Designing a minibinder against a Corynebacterium DUF1877 family protein

The starting design is a 63-residue helical minibinder that lies mainly along its third helix against the target, a DUF1877 family protein from Corynebacterium. Every structure and outcome here comes from computer prediction, with nothing measured at the bench.

Target: MIIPIYIAFHADDYTHLNSAAASERHTAIKDSIENKSRPITDIDVAFEDTIEALAETLDPSTASGIVFGTADWDGEDLTDGMRITTPEQVTEYAAALESLDPDEFDDPDPIDTLTDFYTAARDRGDAVAVYFN

Starting design: NRPTIDEVFDYLLPELRERLPGAPEEEFEEFERAKEELQEKVSSPARLQIGIYDIYLEIKKGR

A model of the two together, with the target as the first chain:
Amino acid sequence: MIIPIYIAFHADDYTHLNSAAASERHTAIKDSIENKSRPITDIDVAFEDTIEALAETLDPSTASGIVFGTADWDGEDLTDGMRITTPEQVTEYAAALESLDPDEFDDPDPIDTLTDFYTAARDRGDAVAVYFN
Amino acid sequence: NRPTIDEVFDYLLPELRERLPGAPEEEFEEFERAKEELQEKVSSPARLQIGIYDIYLEIKKGR
């Protein structure tokens, strides 16, 4: 089971990396993890139950975008999974997460973690990358 | 070490099958067929895992 790791990229870095080679994106992600140079979080193995719970309240594509990212950001030659959510979509996902009632969920803690991460990223204007380690 | 494509299937399919108790056999056969198509087209274990979960969520919603 491959756990998604969430990394927030400042808009300027996202714009540059989005037009760069996939290997440069991979290097930036690995540097972020190794050096703690960007906001980073995960919900460990809870991602499976969390995407299922979100899909019951939100539509499945929104749940998948929140938990797995929206668009492929890896290259054909890379085996590491990398997905990206644009700053505009991050704003939409933050709003969707904020609309949820935590009392409706059996385990709200992973949802609270994602809500805190996405809303903080929205407030900075960041994109959010998802790395599959 | 990163899981292989075969290891992703071996873990995920039994677990997701268990989460769909009482699912009609026809839906599960469609899931297995989609898995085989994904396995042929996908070069990354991560993309495969994402694809399997997306299929699972659509099957569950359609119930």

On that helix, binder A46, I50, Y53 and L57 cover a largely hydrophobic surface that includes target F47, I51, A55, F68 and F132. Around it, binder R2, R19, R47 and K60 pair with acidic target side chains. Each variant is built on the current lead, initially this design, and compared with it. All changes are to the binder.

1. Q: What happens with R2→W + I50→T + L57→V + K61→R? A: The variant underperforms badly in silico and has no reliable binding pose. In the lead, R2 forms a salt bridge with target D80, I50 rests on target F68, R83 and F132, L57 on target I51 and A55, and K61 on target P60. Losing a charge pair while shrinking two hydrophobic side chains may be too much, but no single change can be blamed.

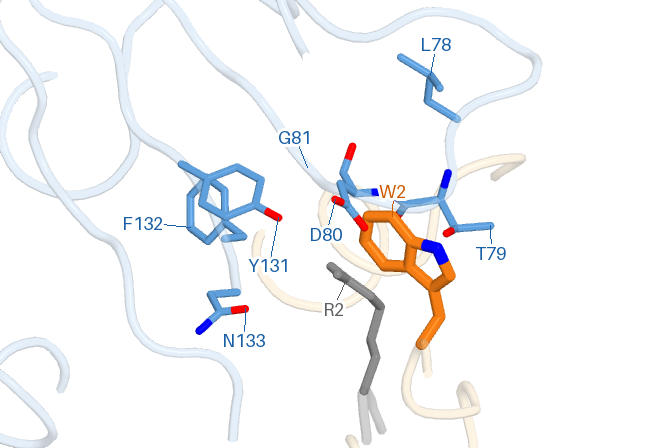
R2→W laid onto the earlier pose near target D80, Y131 and F132, with the old side chain gray, the new one orange and target residues blue. Here and below, any dashes link polar atoms that lie close in one sampled model; some don't hold up in repeat predictions, and the text doesn't count them.

2. Q: How does L16→N + R19→Y, in helix 1, fare? A: It underperforms by a wide margin, and the model cannot place it with confidence. L16 only grazes target E48, whereas R19 forms salt bridges with target E48, D49 and E52. Tyrosine cannot supply that charge, though polar asparagine might also unsettle the binder's fold.

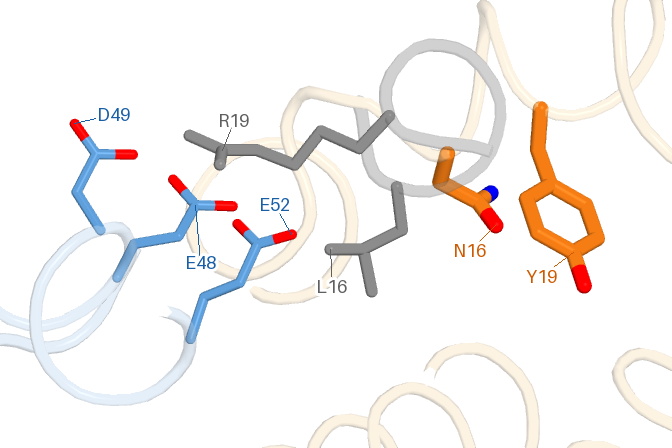
L16→N + R19→Y laid onto the earlier pose, beside target E48, D49 and E52.

3. Q: What about E15→R + Q49→L? A: This pair outperforms in silico and becomes the current lead. E15 put a negative charge beside target E48; R15 forms a salt bridge there, replacing R19 as its partner. Q49 touched target I2 and hydrogen-bonded to its backbone, while L49 gives up the bond but packs against target I2, F47, F68 and F132. Both changes suit their surroundings, and either could account for the gain.

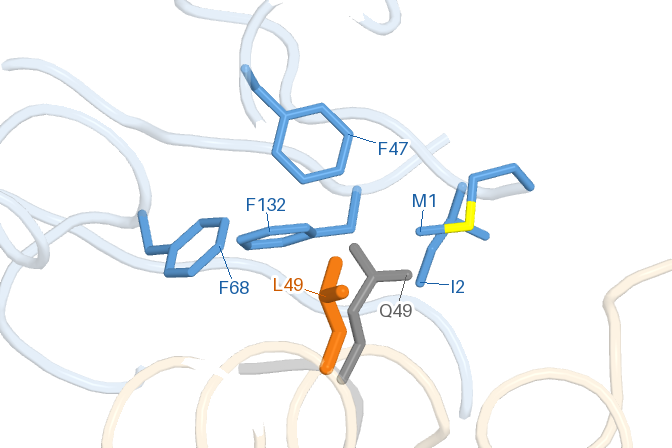
Q49→L among target I2, F47, F68 and F132.

4. Q: What follows from A46→L + R47→M, in helix 3? A: The variant underperforms heavily, with no dependable pose. A46 sits against target F132, where leucine may not fit. Uncharged methionine also forfeits the salt bridges from R47 to target D72 and D74.

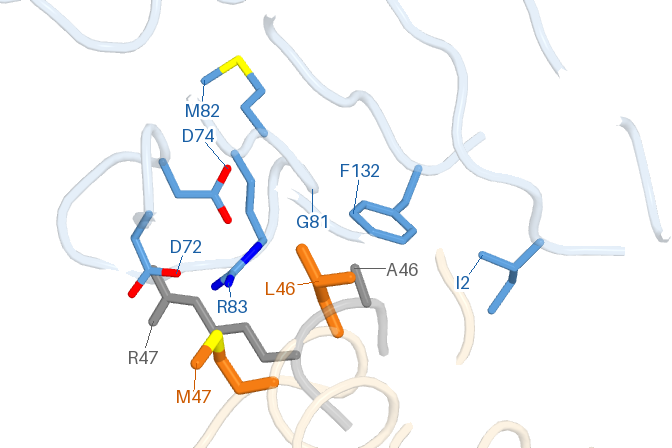
A46→L + R47→M near target D72, D74 and F132.

5. Q: And L16→F on its own? A: It outperforms the current lead and replaces it. Neither side chain holds a steady target contact, although binder Y11 now packs against target E48. The larger ring may help settle helix 1, but the contacts do not establish a cause.

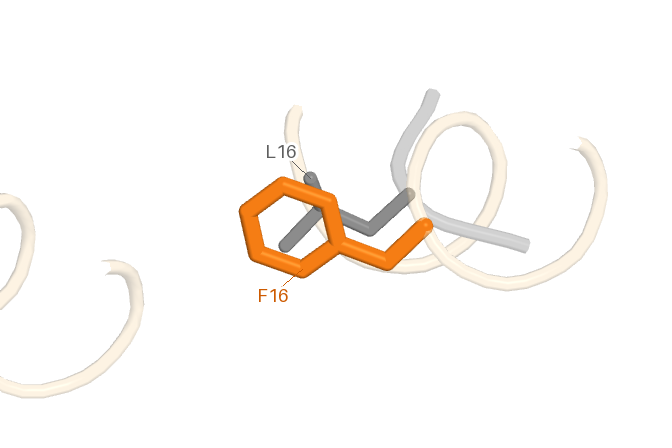
L16→F, with no target residue near enough to be drawn.

6. Q: What does Y56→H do? A: It underperforms sharply, leaving the pose uncertain. Y56 lies against target E52 and hydrogen-bonds to it. The smaller, shorter histidine probably cannot cover that glutamate in the same way.

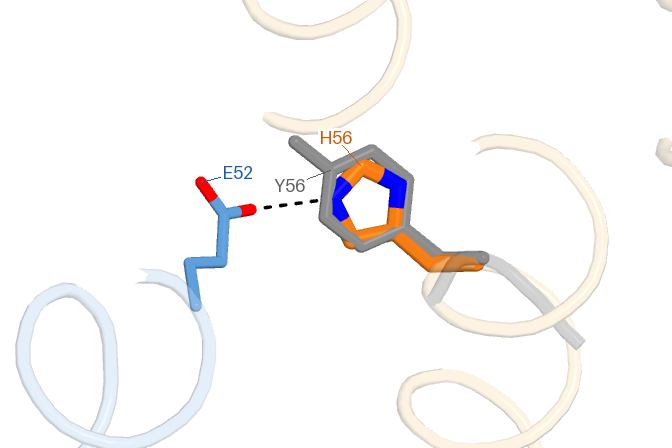
Y56→H beside target E52.

7. Q: How does P3→V + R19→M + K60→L compare? A: It falls far behind, underperforming in silico. V3 keeps proline's contact with target I2 and adds target M1. However, M19 loses the salt bridges to target D49 and E52, and L60 loses those to target E52 and E56. Removing two positive charges from an acidic face is a plausible cause, though the three changes are not separated.

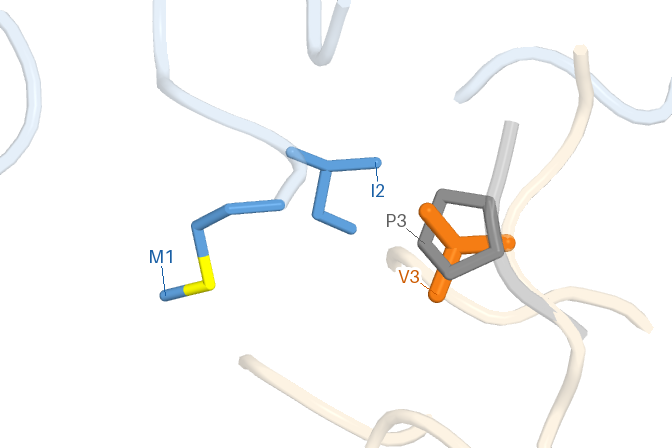
P3→V next to target M1 and I2.

8. Q: What comes of I50→Q? A: A large setback: it underperforms and finds no convincing pose. I50 packs against target F68, R83 and F132. A polar amide is probably a poor partner for those two aromatic rings.

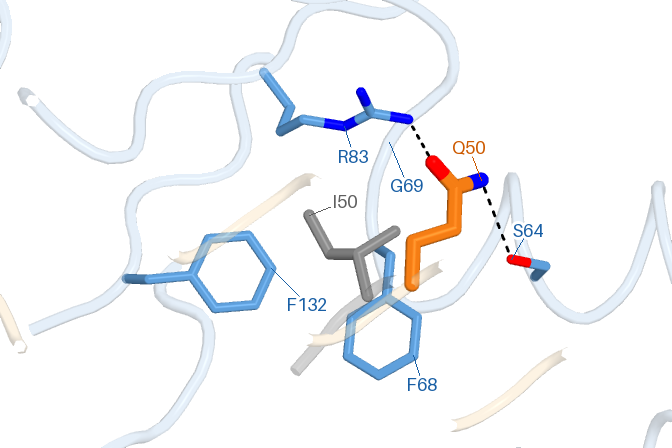
I50→Q near target F68, R83 and F132.

9. Q: Where does P3→V + E58→H land? A: It underperforms the current lead. V3 still touches target I2, but H58 loses the contact E58 made with target P60. Binder R2 also loses its salt bridge to target D80 and hydrogen bond to target Y131. Rigid proline may help position its neighbour, though the change at 58 could matter too.

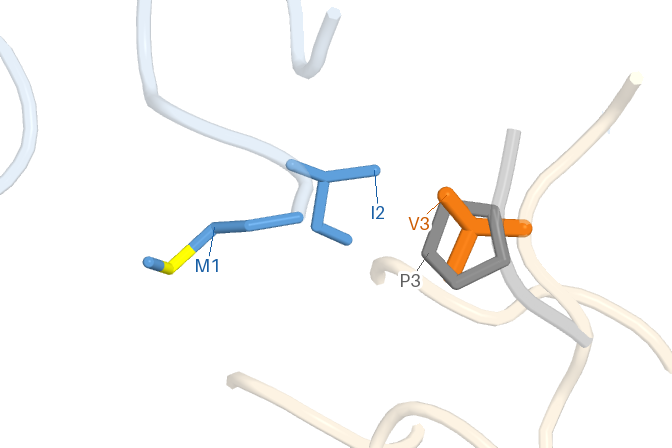
P3→V beside target M1 and I2.

10. Q: What is the result of S44→T + D54→N? A: It performs about level in silico, so the current lead stays. In the loop before helix 3, T44 packs on target T79, which serine only brushed. N54 retains the hydrogen bond to target S64, suggesting that this contact needs no negative charge.

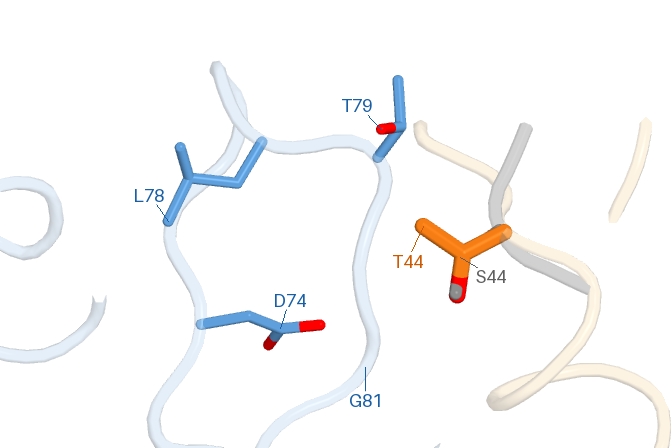
S44→T near target D74, T79 and G81.

11. Q: What happens with L49→F? A: The variant underperforms by a long way. F49 keeps target F47 and F68 but loses target I2 and F132, and binder R47 loses its salt bridge to target D74. The rigid ring seems to fit this hydrophobic site poorly and shift the surrounding contacts.

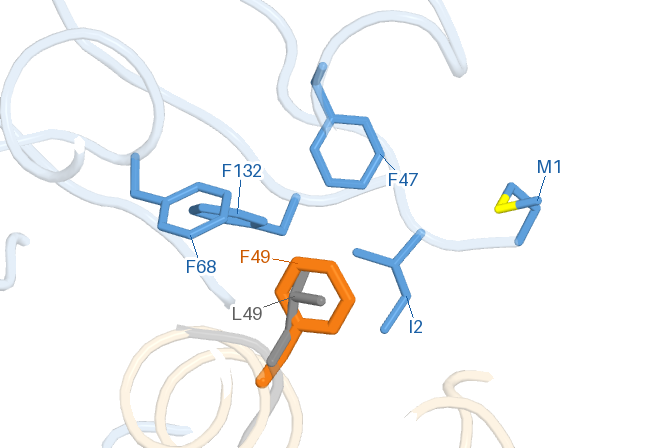
L49→F among target I2, F47, F68 and F132.

12. Q: And L49→Y? A: It too underperforms severely. Y49 touches target I2, F47 and F68 and hydrogen-bonds to target E48, but misses target F132. Meanwhile, binder Y53 loses its own bond to target E48, and binder L57 leaves target A55. The new hydrogen bond apparently cannot pay for the disturbed packing.

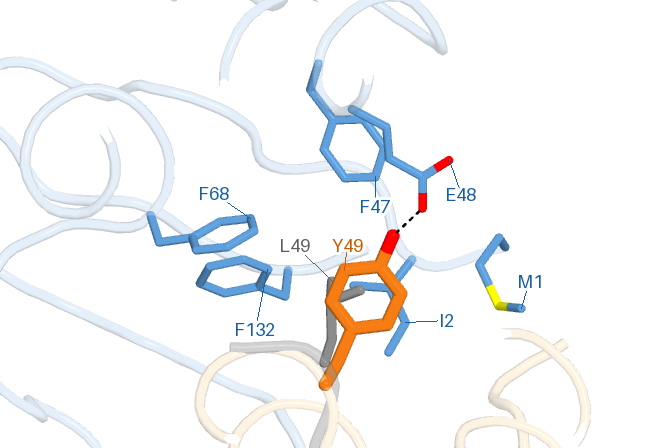
L49→Y near target F47, E48, F68 and F132.

13. Q: How about L49→V? A: It underperforms, though less than the aromatic variants. V49 reaches target F47 and F68 but neither target I2 nor F132. All three replacements lose target F132, suggesting that leucine's length and shape matter beyond hydrophobicity alone.

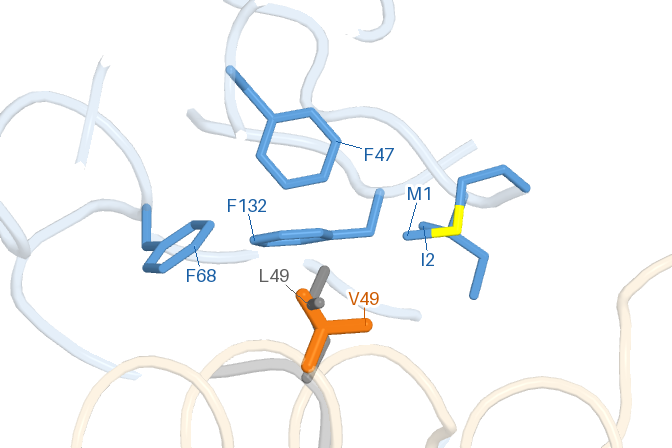
L49→V among target I2, F47, F68 and F132.

14. Q: What does P45→S do at the start of helix 3? A: It underperforms drastically, and no pose can be trusted. P45 makes only glancing contact with target I2 and T79, which hardly explains the loss. Proline may instead fix the backbone where this helix begins.

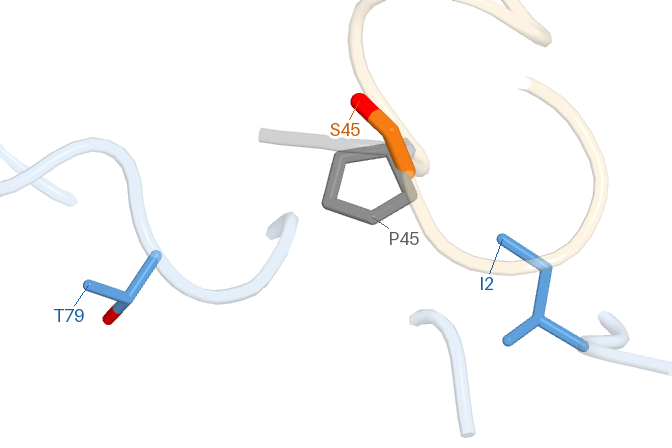
P45→S near target I2 and T79.

15. Q: How does Y11→H fare? A: It outperforms in silico and is carried forward. Like tyrosine, H11 packs on target M1 and E48 and hydrogen-bonds to the latter. The difference appears at binder R15, which now packs on target E48 and adds salt bridges to target D49 and E52. The smaller ring may let helix 1 settle closer to this acidic cluster.

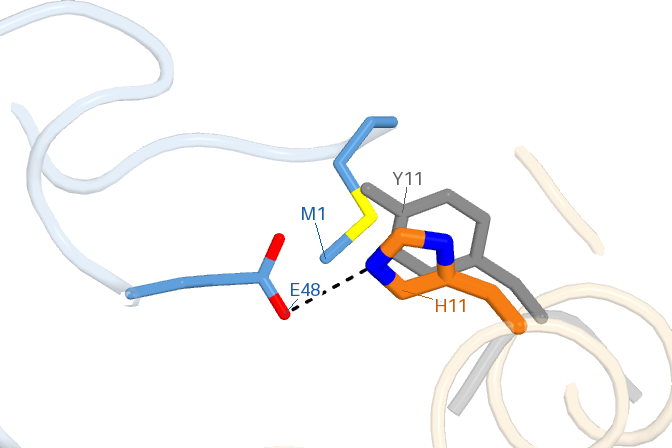
Y11→H beside target M1 and E48.

16. Q: What about P14→A + I50→V + R63→Q? A: The trio outperforms and becomes the current lead. V50 keeps isoleucine's contacts with target F68, R83 and F132, while positions 14 and 63 have no steady target contact before or after. Binder P3 gains target M1, and binder K60 loses its salt bridge to target E56. Replacing a proline within helix 1 could steady it, but the source of the gain is unresolved.

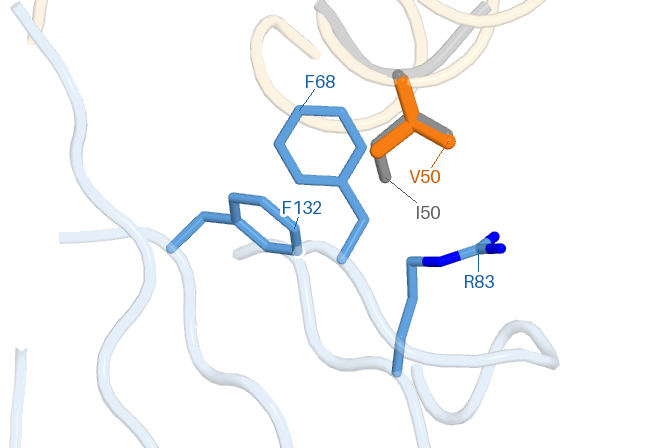
I50→V against target F68, R83 and F132.

17. Q: What follows from D6→S + P21→R + K35→M + K61→A? A: This variant outperforms in silico, and all four changes are kept. Only position 61 steadily touches the target, with alanine resting on target P60 as lysine did. Binder Y53 switches its hydrogen bond from target E48 to E52, binder Y56 loses its bond to target E52, and binder L49 loses target I2. These shifts offer no clear explanation, although the higher net positive charge might suit the acidic target.

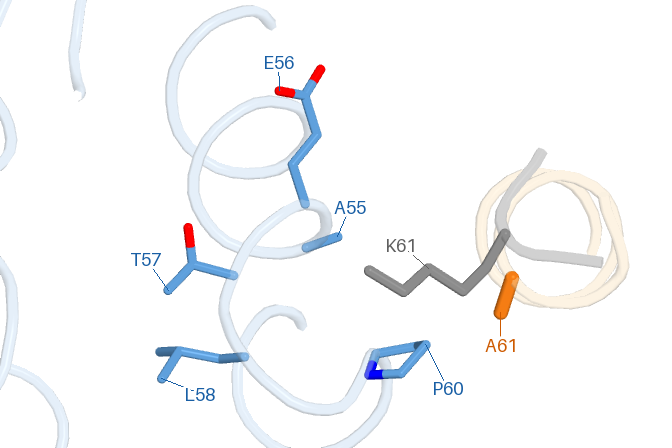
K61→A near target A55, E56 and P60.

18. Q: How does P3→M + L38→I + S44→T compare? A: It roughly matches the current lead, which is retained. M3 touches target M1 and I2 as proline did, position 38 stays out of steady contact, and T44 again packs on target T79. Binder R2 loses its bond to the backbone of target F132, while binder Y53 regains one to target E48. Proline at 3 therefore appears replaceable in this setting.

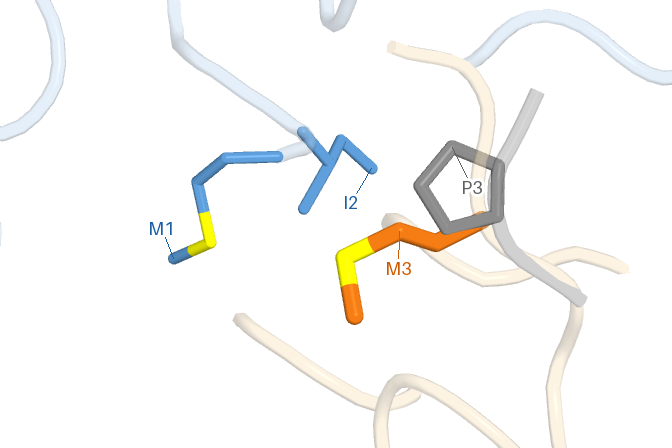
P3→M beside target M1 and I2.

The best design overall is variant 17, which far outperforms the start in silico and has a confidently predicted interface. It carries D6→S + Y11→H + P14→A + E15→R + L16→F + P21→R + K35→M + Q49→L + I50→V + K61→A + R63→Q.

Final design: NRPTISEVFDHLLARFRERLRGAPEEEFEEFERAMEELQEKVSSPARLLVGIYDIYLEIKAGQ

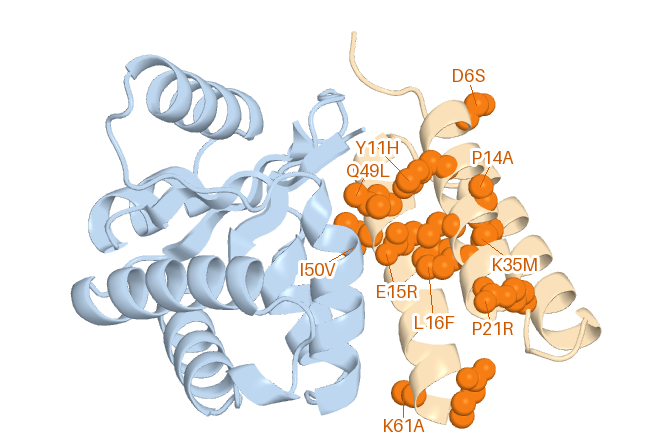
The whole final complex, with the target pale blue, the binder pale orange and side chains that differ from the start as orange spheres.

What does this target want? The predictions favor closely fitted aliphatic side chains on binder helix 3: leucine at 49 against target F47, F68 and F132, and valine or isoleucine at 50 against target F68, R83 and F132. The best design also retains A46, Y53 and L57 on this face, with Y56 covering target E52.

Around that patch, they favor positive charge: binder R15 and R19 facing target E48, D49 and E52, binder R47 facing target D72 and D74, and binder R2 facing target D80. Much of this evidence comes from combined changes. Single changes support histidine at binder 11, phenylalanine at 16 and proline at 45, probably for how they position other residues.

The predictions disfavor aromatic rings or valine at binder 49, glutamine at 50, histidine at 56, and combinations that strip away the arginines facing the target's acidic groups.